The binder covers a surface of type II secretion system protein M, from Campylobacterales, where a helix lies beside a β-strand. Both present a mixture of hydrophobic and polar side chains.

The target sequence is: MNMMTLQRYRNEIILFITAMFAIYAFYYKLSATNYVNENKALIQKQISEIIEIESYKKQWKNKGIANKVKIFKRIVPASKVKHFSKKSTKVTLSYINLNTNELNKISNKLLNMPIQIIKLRIKESSKNKFTMEFTCKW

The starting design, a 66-residue minibinder, is: QFELEYFDKVLSSIPSREIQKKLIKLAVSVAIGNPEEARELILELLKDSDDPKVLAYVNEAKEYIN

The two are predicted to dock like this:
């Protein structure tokens, strides 16, 4: 290997190596960008699928709850149900002439349901006779 | 006469179900006249919640029990 030949072409060799590193860095940058974009699209698809699944779970849960709240109409004699208004995600009930046991029974059932209480009123209309009103949503 | 009322905000915040259950139990305990259970629930609610509406209701319930 001739030392004088290497010195004459030293600038050209350096330029060539520099060009190769520049090409490699550019290619690496393009490959990394493509990889990130592909992962970004996949992640966006997974997020969309998770949102859709959560929406279906919510619909199924709400439908099941709407059917279960019908028990509040039957948990006491019909004469004690003053008002029952059920919507797809909301229910309003009013009871009259409840005794202590009936009040406990209704409240225990209410506490065991996955519902939000937005209004609750309990009044004593006479000794051991209660009026109960509640509005719930789910 | 004893009322419990609060409002739920759609989609962004939900009151704790545990706090909601304790508030309902408290309302029933006051109505039935079970002061031992009512006092226990009041102590738990004061420990577990900083919500001004919960604290206001708890303070109201205190006035109904001896």
């Amino acid at each position: 290997m001739n030392m004088m030949t290497l010195q004459r072409y030293r600038n050209e060799i350096i330029l060539f190596i520099t060009a190769m590193f520049a090409i490699y860095a550019f290619y690496y940058k393009l490959s990394a960008t493509n990889y990130v974009n592909e992962n970004k699209a996949l992640i966006q698809k997974q997020i969309s699928e998770i949102i859709e699944i959560e929406s279906y779970k919510k619909q199924w849960k709400n439908k099941g709850i709407a059917n279960k709240v019908k028990i509040f109409k039957r948990i006491v004699p019909a004469s004690k149900v003053k008002h029952f208004s059920k919507k797809s995600t909301k229910v309003t009930l009013s009871y009259i002439n409840l005794n202590t046991n009936e009040l406990n029974k209704i409240s225990n059932k209410l506490l065991n349901m996955p519902i939000q209480i937005i209004k609750l009123r309990i009044k004593e209309s006479s000794k051991n006779k209660f009026t109960m009103e509640f509005t719930c949503k789910w | 006469q004893f009322e419990l009322e609060y409002f739920d905000k759609v989609l962004s915040s939900i009151p704790s179900r545990e706090i909601q259950k304790k508030l309902i139990k408290l309302a029933v305990s006051v109505a039935i006249g079970n002061p031992e259970e009512a006092r226990e629930l009041i102590l738990e609610l004061l420990k577990d919640s900083d919500d001004p509406k919960v604290l206001a209701y708890v303070n109201e319930a205190k006035e109904y029990i001896n």

All structures and binding outcomes here are computed predictions, not laboratory measurements. Each candidate is made from the parent sequence, meaning the best design so far. Mutations are always in the binder, and residues numbered 100 or above belong to the target.

## Candidate 1: E3R, D8L, L11K

Glu3, on the binder's strand, forms a salt bridge with Arg121. In the first helix, Asp8 grazes Ile118 and Leu11 has no stable contact. Together, the mutations have a roughly neutral influence on predicted binding, and the parent sequence stays. Leu8 makes a backbone hydrogen bond with Ile118, while Arg3 lies against the like-charged Lys123, so gain and cost may cancel.

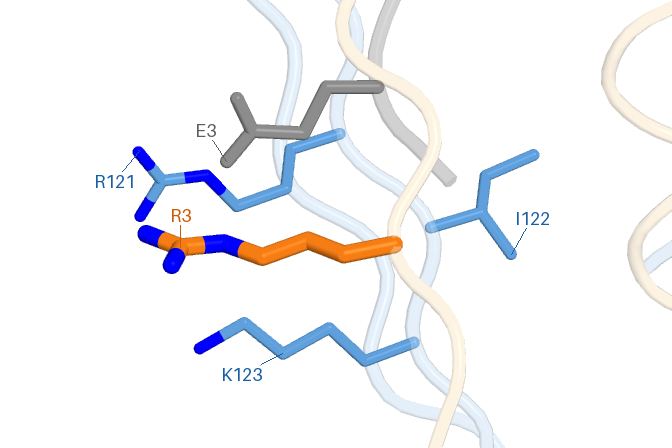
E3R is shown with the old side chain gray, the new one orange, and target residues Arg121, Ile122 and Lys123 blue. Throughout, dashed lines are the polar contacts of just the one model drawn; the text counts only contacts that most of the models share.

## Candidate 2: E3Y, Y6V, Q20R

Glu3 pairs with Arg121, Tyr6 brushes Ile117 and Ile118, and Gln20, in the second helix, brushes Gln116 and Ile117. The mutations are expected to weaken binding and are dropped. No reliable complex emerges, though removing the salt bridge is a plausible cost.

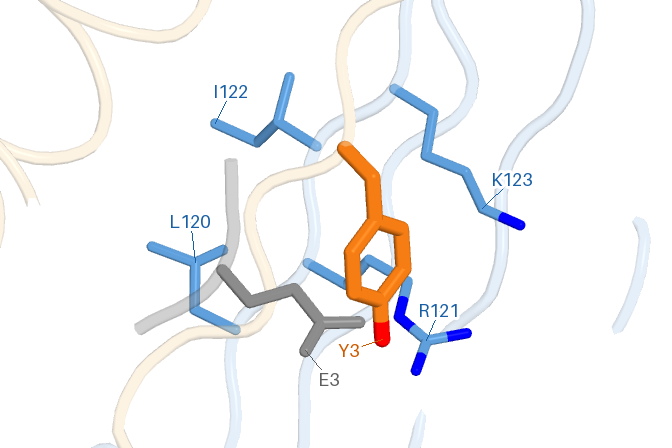
E3Y is shown beside target residues Leu120 to Lys123.

## Candidate 3: Y6I, K21L, A31Y

Tyr6 lightly touches Ile117 and Ile118. In the second helix, Lys21 just reaches Leu111 and Ala31 rests on Ile122. This candidate is predicted to be a worse binder and is set aside. Its placement is uncertain, but tyrosine may be too bulky for the space Ala31 occupies.

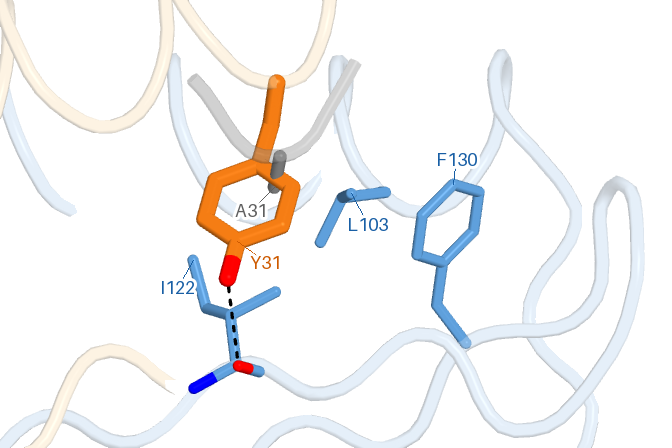
A31Y is shown with target Leu103, Ile122 and Phe130.

## Candidate 4: Q20F, K21I

Gln20 skims Gln116 and Ile117, and Lys21 skims Leu111. Against the parent sequence, the pair is computed to be worse and is not kept. Both new side chains are hydrophobic, but without a dependable structure the loss remains unexplained.

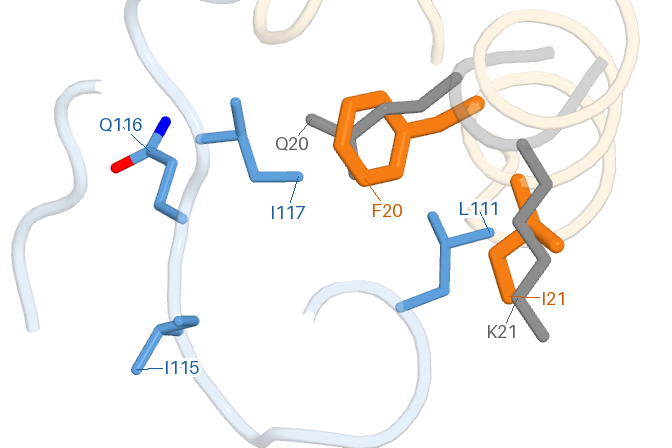
Q20F and K21I appear with target Leu111, Gln116 and Ile117.

## Candidate 5: E3Y, Q20L

These mutations replace Glu3, the partner of Arg121, and Gln20, at the fringe of Gln116 and Ile117. By prediction, the variant may well bind less tightly than the parent sequence, which stays. It cannot be placed with confidence. E3Y now features in two weaker candidates, although both also alter Gln20.

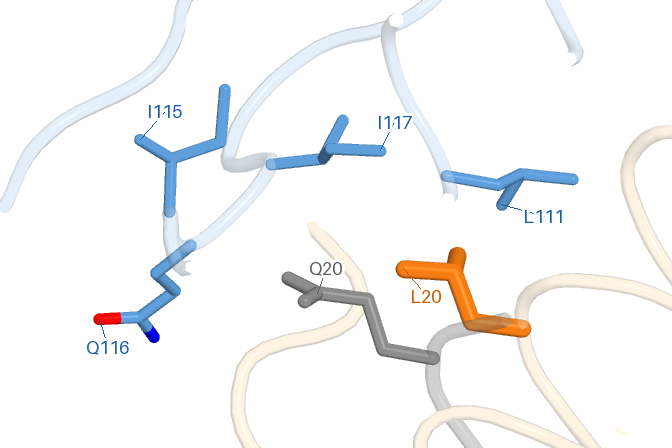
Q20L appears with target Leu111, Ile115, Gln116 and Ile117.

## Candidate 6: L4M, F7K, D8A

Leu4, on the strand, grazes Leu120, Phe7 in the following loop has no lasting contact, and Asp8 grazes Ile118. Introduced into the binder, the mutations give a greatly improved predicted affinity, and this candidate becomes the parent sequence.

Met4 and Ala8 form backbone hydrogen bonds with Ile122 and Ile118, respectively. Ala8 also packs against Ile118, and Lys7 against Lys119. Elsewhere, Glu5 gains a salt bridge to Lys119 and Ala31 meets Phe130. The binder's strand seems to pair more fully with the target's, as in a shared β-sheet. Since those hydrogen bonds join main chains, the side chains probably help by letting the backbone settle into place. No single mutation can be credited.

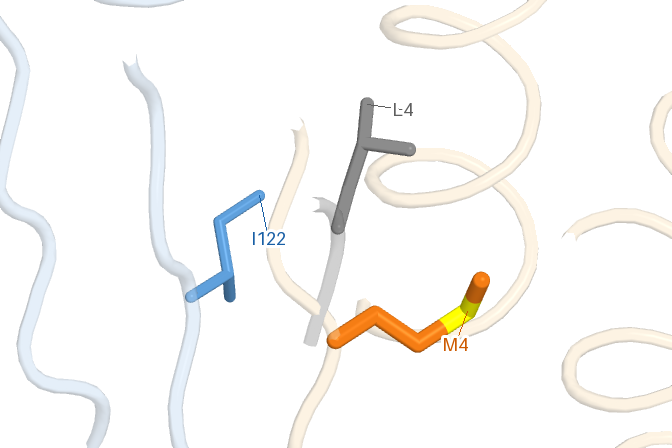
L4M is shown beside target Ile122.

## Candidate 7: Q1I, A27R

The terminal Gln1 lightly touches Glu124, and Ala27, in the second helix, just reaches Ile122. These mutations strongly disfavor predicted binding and are discarded. No trustworthy pose results, but a long, charged arginine may fit poorly beside the hydrophobic Ile122.

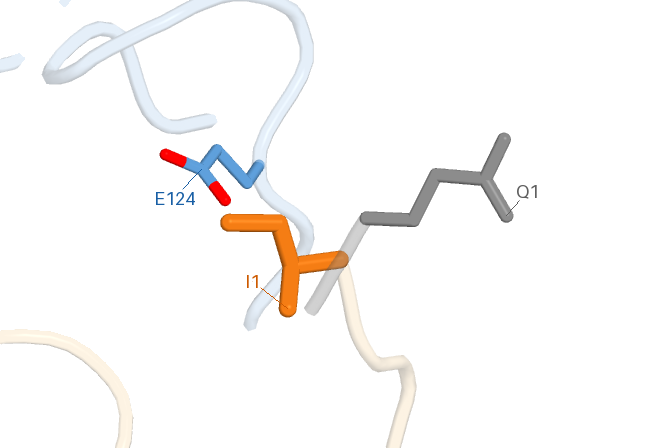
Q1I is shown beside target Glu124.

## Candidate 8: F2Y, A8Y

Phe2, just before the strand, lies on Ile122 and bonds to the backbone of Glu124. Ala8 packs and bonds with Ile118. The pair is expected to weaken binding greatly, so the parent sequence stands. Tyr2 keeps both contacts, whereas Tyr8 keeps only the hydrogen bond, and Glu5 loses its bridge to Lys119. This suggests that a large ring suits position 8 poorly.

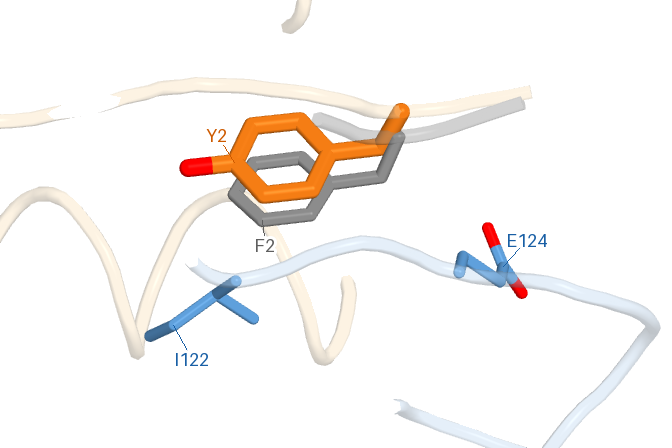
F2Y appears with target Ile122 and Glu124.

## Candidate 9: A8V, V28R

Ala8 sits against Ile118, and Val28 against Ser107 on the target's helix. The candidate is predicted to be a much worse binder and is dropped. Arg28 packs against Asn104 and Ser107 and hydrogen-bonds to Asn108. However, Val8 retains only its backbone bond, Met4 loses its bond to Ile122, and Glu5 leaves Lys119 and Arg121. New helix contacts apparently cannot repay a loosened strand.

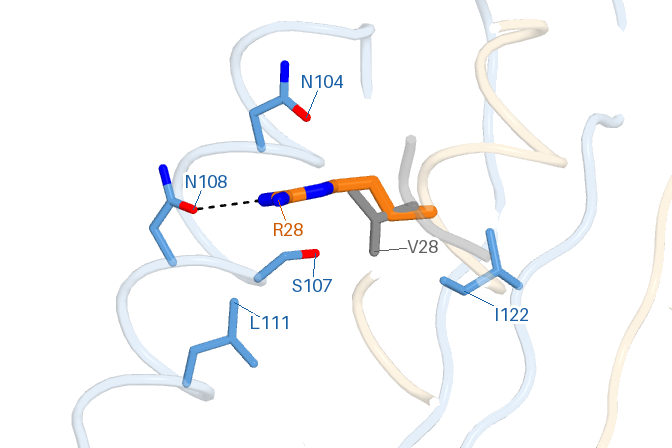
V28R is shown with target residues including Asn104, Ser107 and Asn108.

## Candidate 10: E3K, A31L

In this parent sequence, Glu3 lies against Lys123 and Ala31 against Phe130. By comparison, the double mutant is computed to be far worse and is not kept. Lys3 scarcely reaches Lys123, Leu31 rests on Ile122, and Phe2 loses both Ile122 and Glu124. Leucine may displace Phe2, and charge repulsion at position 3 may contribute, though candidate 1 tolerates arginine there.

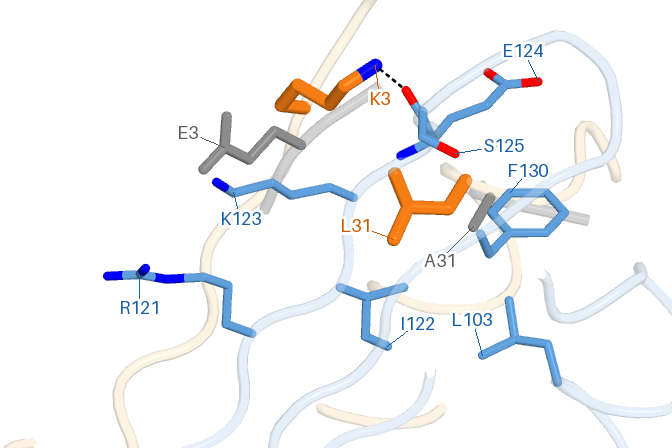
E3K and A31L appear with target Arg121, Ile122, Lys123 and Phe130.

## Candidate 11: K7Y, K21I

Lys7 packs against Lys119, and Lys21 against Leu111. As modelled, this variant may well bind less tightly than the parent sequence, which is retained. Tyr7 and Ile21 keep the same partners, so the contacts do not explain the decline.

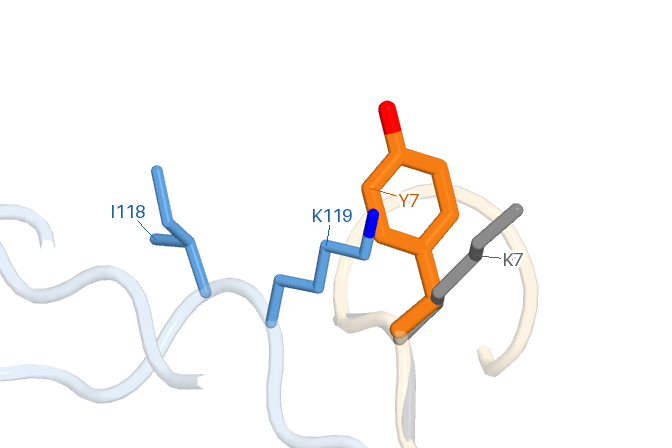
K7Y is shown beside target Ile118 and Lys119.

## Candidate 12: Q20M, I24V, A31V

Along the second helix, Gln20 brushes Gln116 and Ile117, Ile24 lies on Leu111 and Ile117, and Ala31 meets Phe130. The mutations leave predicted affinity severely compromised and are discarded. Met20 has no stable partner, Val24 trades Ile117 for Leu120, and Val31 adds Ile122 and Lys123. Despite some new packing elsewhere, Phe2 again loses Ile122 and Glu124, suggesting that a larger residue 31 crowds it out.

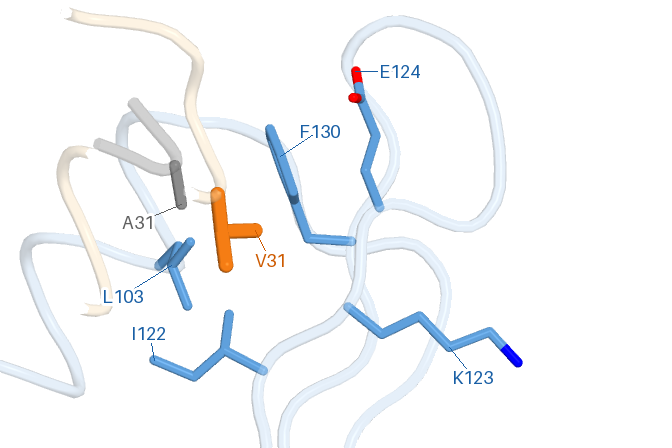
A31V appears with target Leu103, Ile122, Lys123 and Phe130.

## Candidate 13: Y6F, K25R

Tyr6 packs against Ile117 and shares a backbone hydrogen bond with Leu120, while Lys25, in the second helix, rests on Leu111. These mutations favor predicted binding, and the candidate becomes the parent sequence.

Phe6 keeps the backbone bond and now packs against Leu120. Arg25 keeps Leu111 and adds a hydrogen bond to Asn108. Leu11 gains Ile117 and Ile118, and Phe2 another hydrogen bond to Glu124, although Glu5 and Lys7 release Lys119. A ring without the hydroxyl may better suit the hydrophobic patch, and arginine offers more hydrogen-bond donors than lysine, but their contributions cannot be separated.

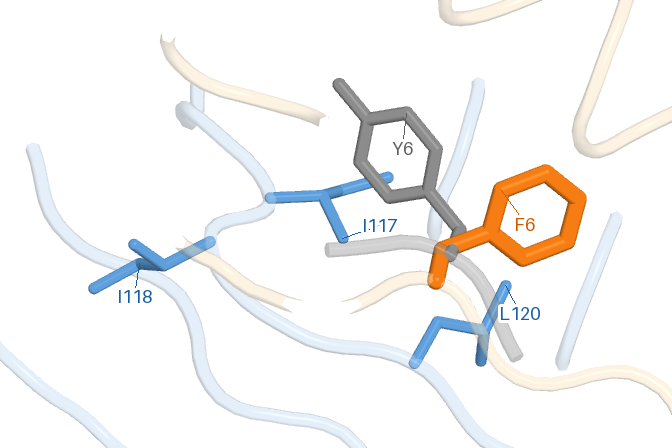
Y6F is shown with target Ile117, Ile118 and Leu120.

## Candidate 14: S13G, P15H, E63S

Ser13 in the first helix, Pro15 in the next loop and Glu63 in the fourth helix all lack stable target contacts. The mutations are expected to leave binding about as it is and are not adopted. The new residues also stay clear. Elsewhere, Glu5 and Lys7 regain Lys119 while Phe2 loses its extra hydrogen bond, shifts that may offset each other.

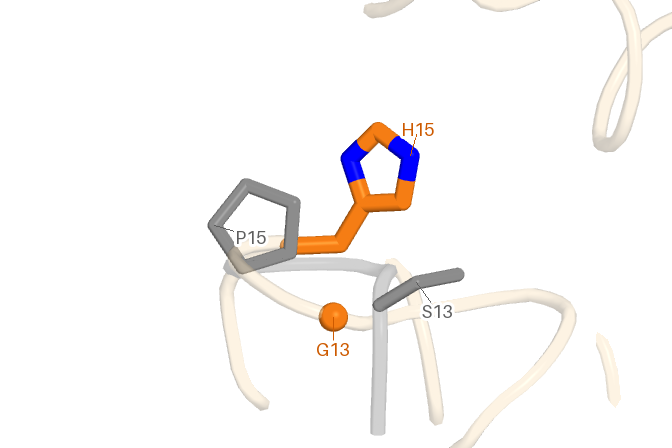
S13G and P15H are shown, with no target residue near enough to draw.

## Candidate 15: R17V, Q20P, K47E

Arg17, in the second helix, hydrogen-bonds to the backbone of Met113 and Ile115. Gln20 and the third helix's Lys47 have no persistent partner. The prediction is a roughly neutral change, and the parent sequence stays. None of the new residues engages the target, so the Arg17 bonds appear dispensable.

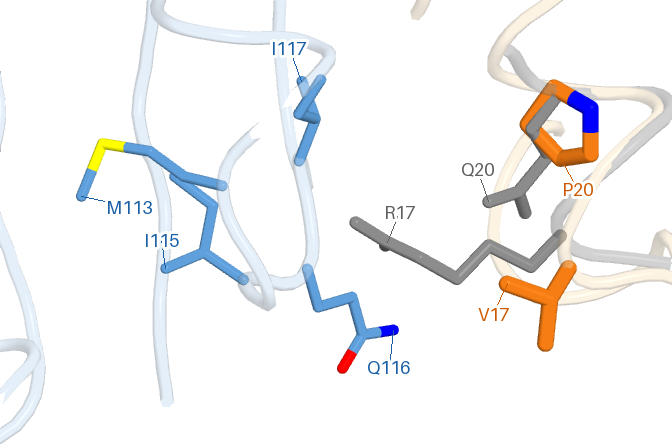
R17V and Q20P appear with target Met113, Ile115, Gln116 and Ile117.

## Candidate 16: D48L, S49T

Asp48 ends the third helix and Ser49 follows it, neither in steady contact with the target. Against the parent sequence, the pair is computed to be about equivalent and is not carried forward. The interface contacts are unchanged, which probably explains the result.

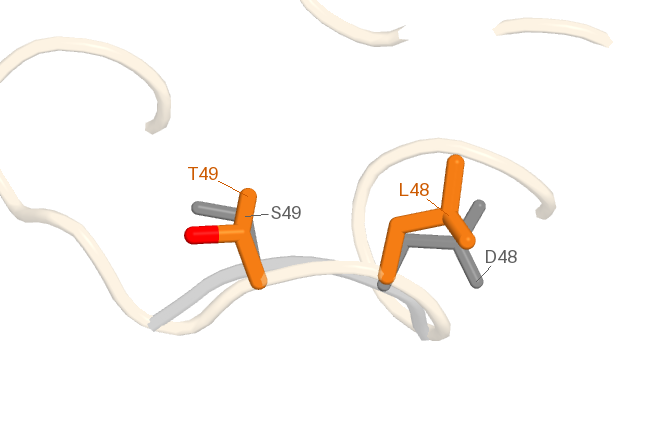
D48L and S49T are shown, with no target residue close enough to include.

## Candidate 17: E3I, F6A

Glu3 bridges to Arg121 and lies against Lys123, while Phe6 both packs and bonds with Leu120. This variant is predicted to bind far less tightly than the parent sequence and is dropped. No reliable complex emerges. Removing a salt bridge and an aromatic ring together probably leaves the strand poorly anchored.

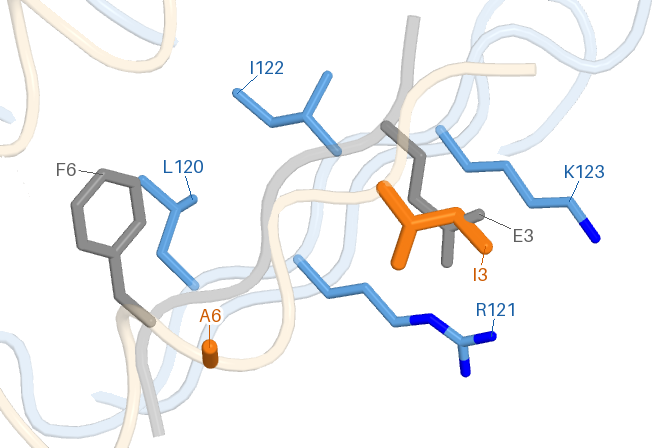
E3I and F6A appear beside target residues Leu120 to Lys123.

## Candidate 18: Q1S, R17V, I32T

Gln1 skims Glu124 through Ser126, Arg17 bonds to Met113 and Ile115, and Ile32 covers Thr100, Leu103 and Asn104. With these mutations, predicted affinity is roughly conserved, and the parent sequence stands. Ser1 grazes Glu124, Val17 makes no stable contact, and Thr32 keeps all three partners, perhaps because threonine shares isoleucine's β-branched shape.

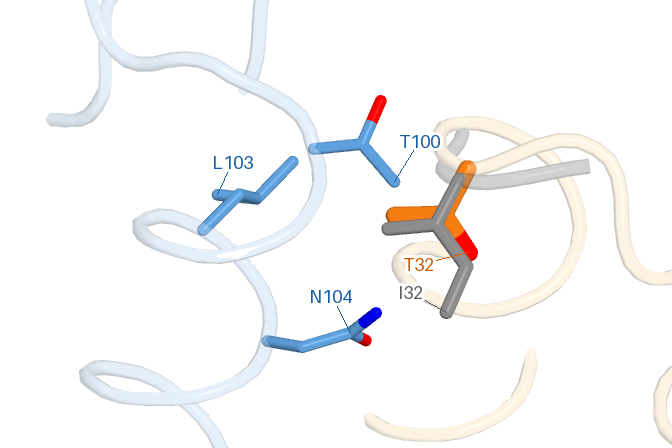
I32T is shown with target Thr100, Leu103 and Asn104.

## Candidate 19: F2I, I24V

Phe2 rests on Ile122 and hydrogen-bonds to Glu124, while Ile24 spans Leu111, Ile117 and Leu120. The mutations strongly disfavor predicted binding and are not kept. Ile2 retains only one backbone bond, Val24 loses Ile117, and Lys21, Val28 and Ile32 each lose a contact with the target's helix. The smaller side chains probably underfill the interface.

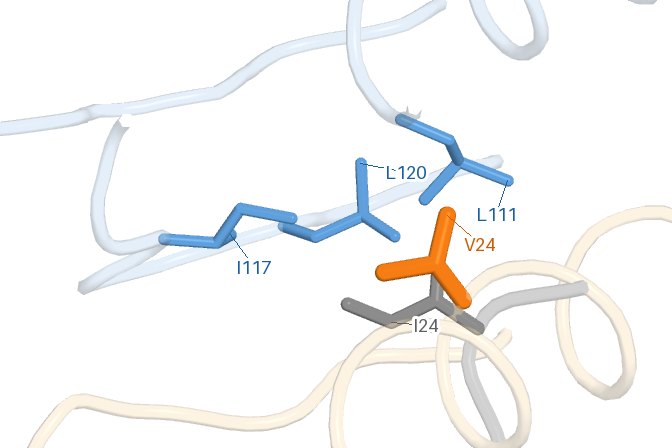
I24V is shown with target Leu111, Ile117 and Leu120.

## What the target wants

The best design overall is candidate 13, which carries L4M, Y6F, F7K, D8A and K25R. It has a confidently modelled interface and is predicted to bind far better than the starting design.

Its sequence is: QFEMEFKAKVLSSIPSREIQKKLIRLAVSVAIGNPEEARELILELLKDSDDPKVLAYVNEAKEYIN

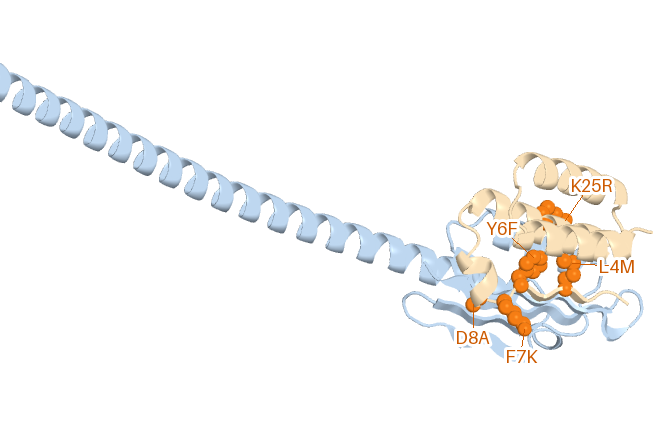
The whole complex is shown with the target pale blue, the binder pale orange, and side chains that differ from the start as orange spheres.

The predictions favor a binder that pairs with the target's strand, through backbone hydrogen bonds from binder positions 2, 4, 6 and 8 to Glu124, Ile122, Leu120 and Ile118. The preferred combination has phenylalanine at 2 and 6 to cover Ile122 and Leu120, methionine at 4, a small alanine at 8, and glutamate at 3 facing the basic Arg121 and Lys123.

On the binder's second helix, they favor isoleucine at 24 to fill the hydrophobic patch, long basic side chains at 21 and 25 that both pack against Leu111 and donate hydrogen bonds, a compact valine at 28, and alanine at 31. Position 32 accepts isoleucine or threonine, while Arg17 and the tested positions away from the interface appear to matter little.

The predictions argue against enlarging residues 8, 27, 28 or 31, shrinking the hydrophobic side chains at 2, 6 or 24, and making residue 21 hydrophobic. Because the mutations come in groups, each of these preferences is an inference, as is the broader caution against gaining side-chain contacts at the expense of strand pairing.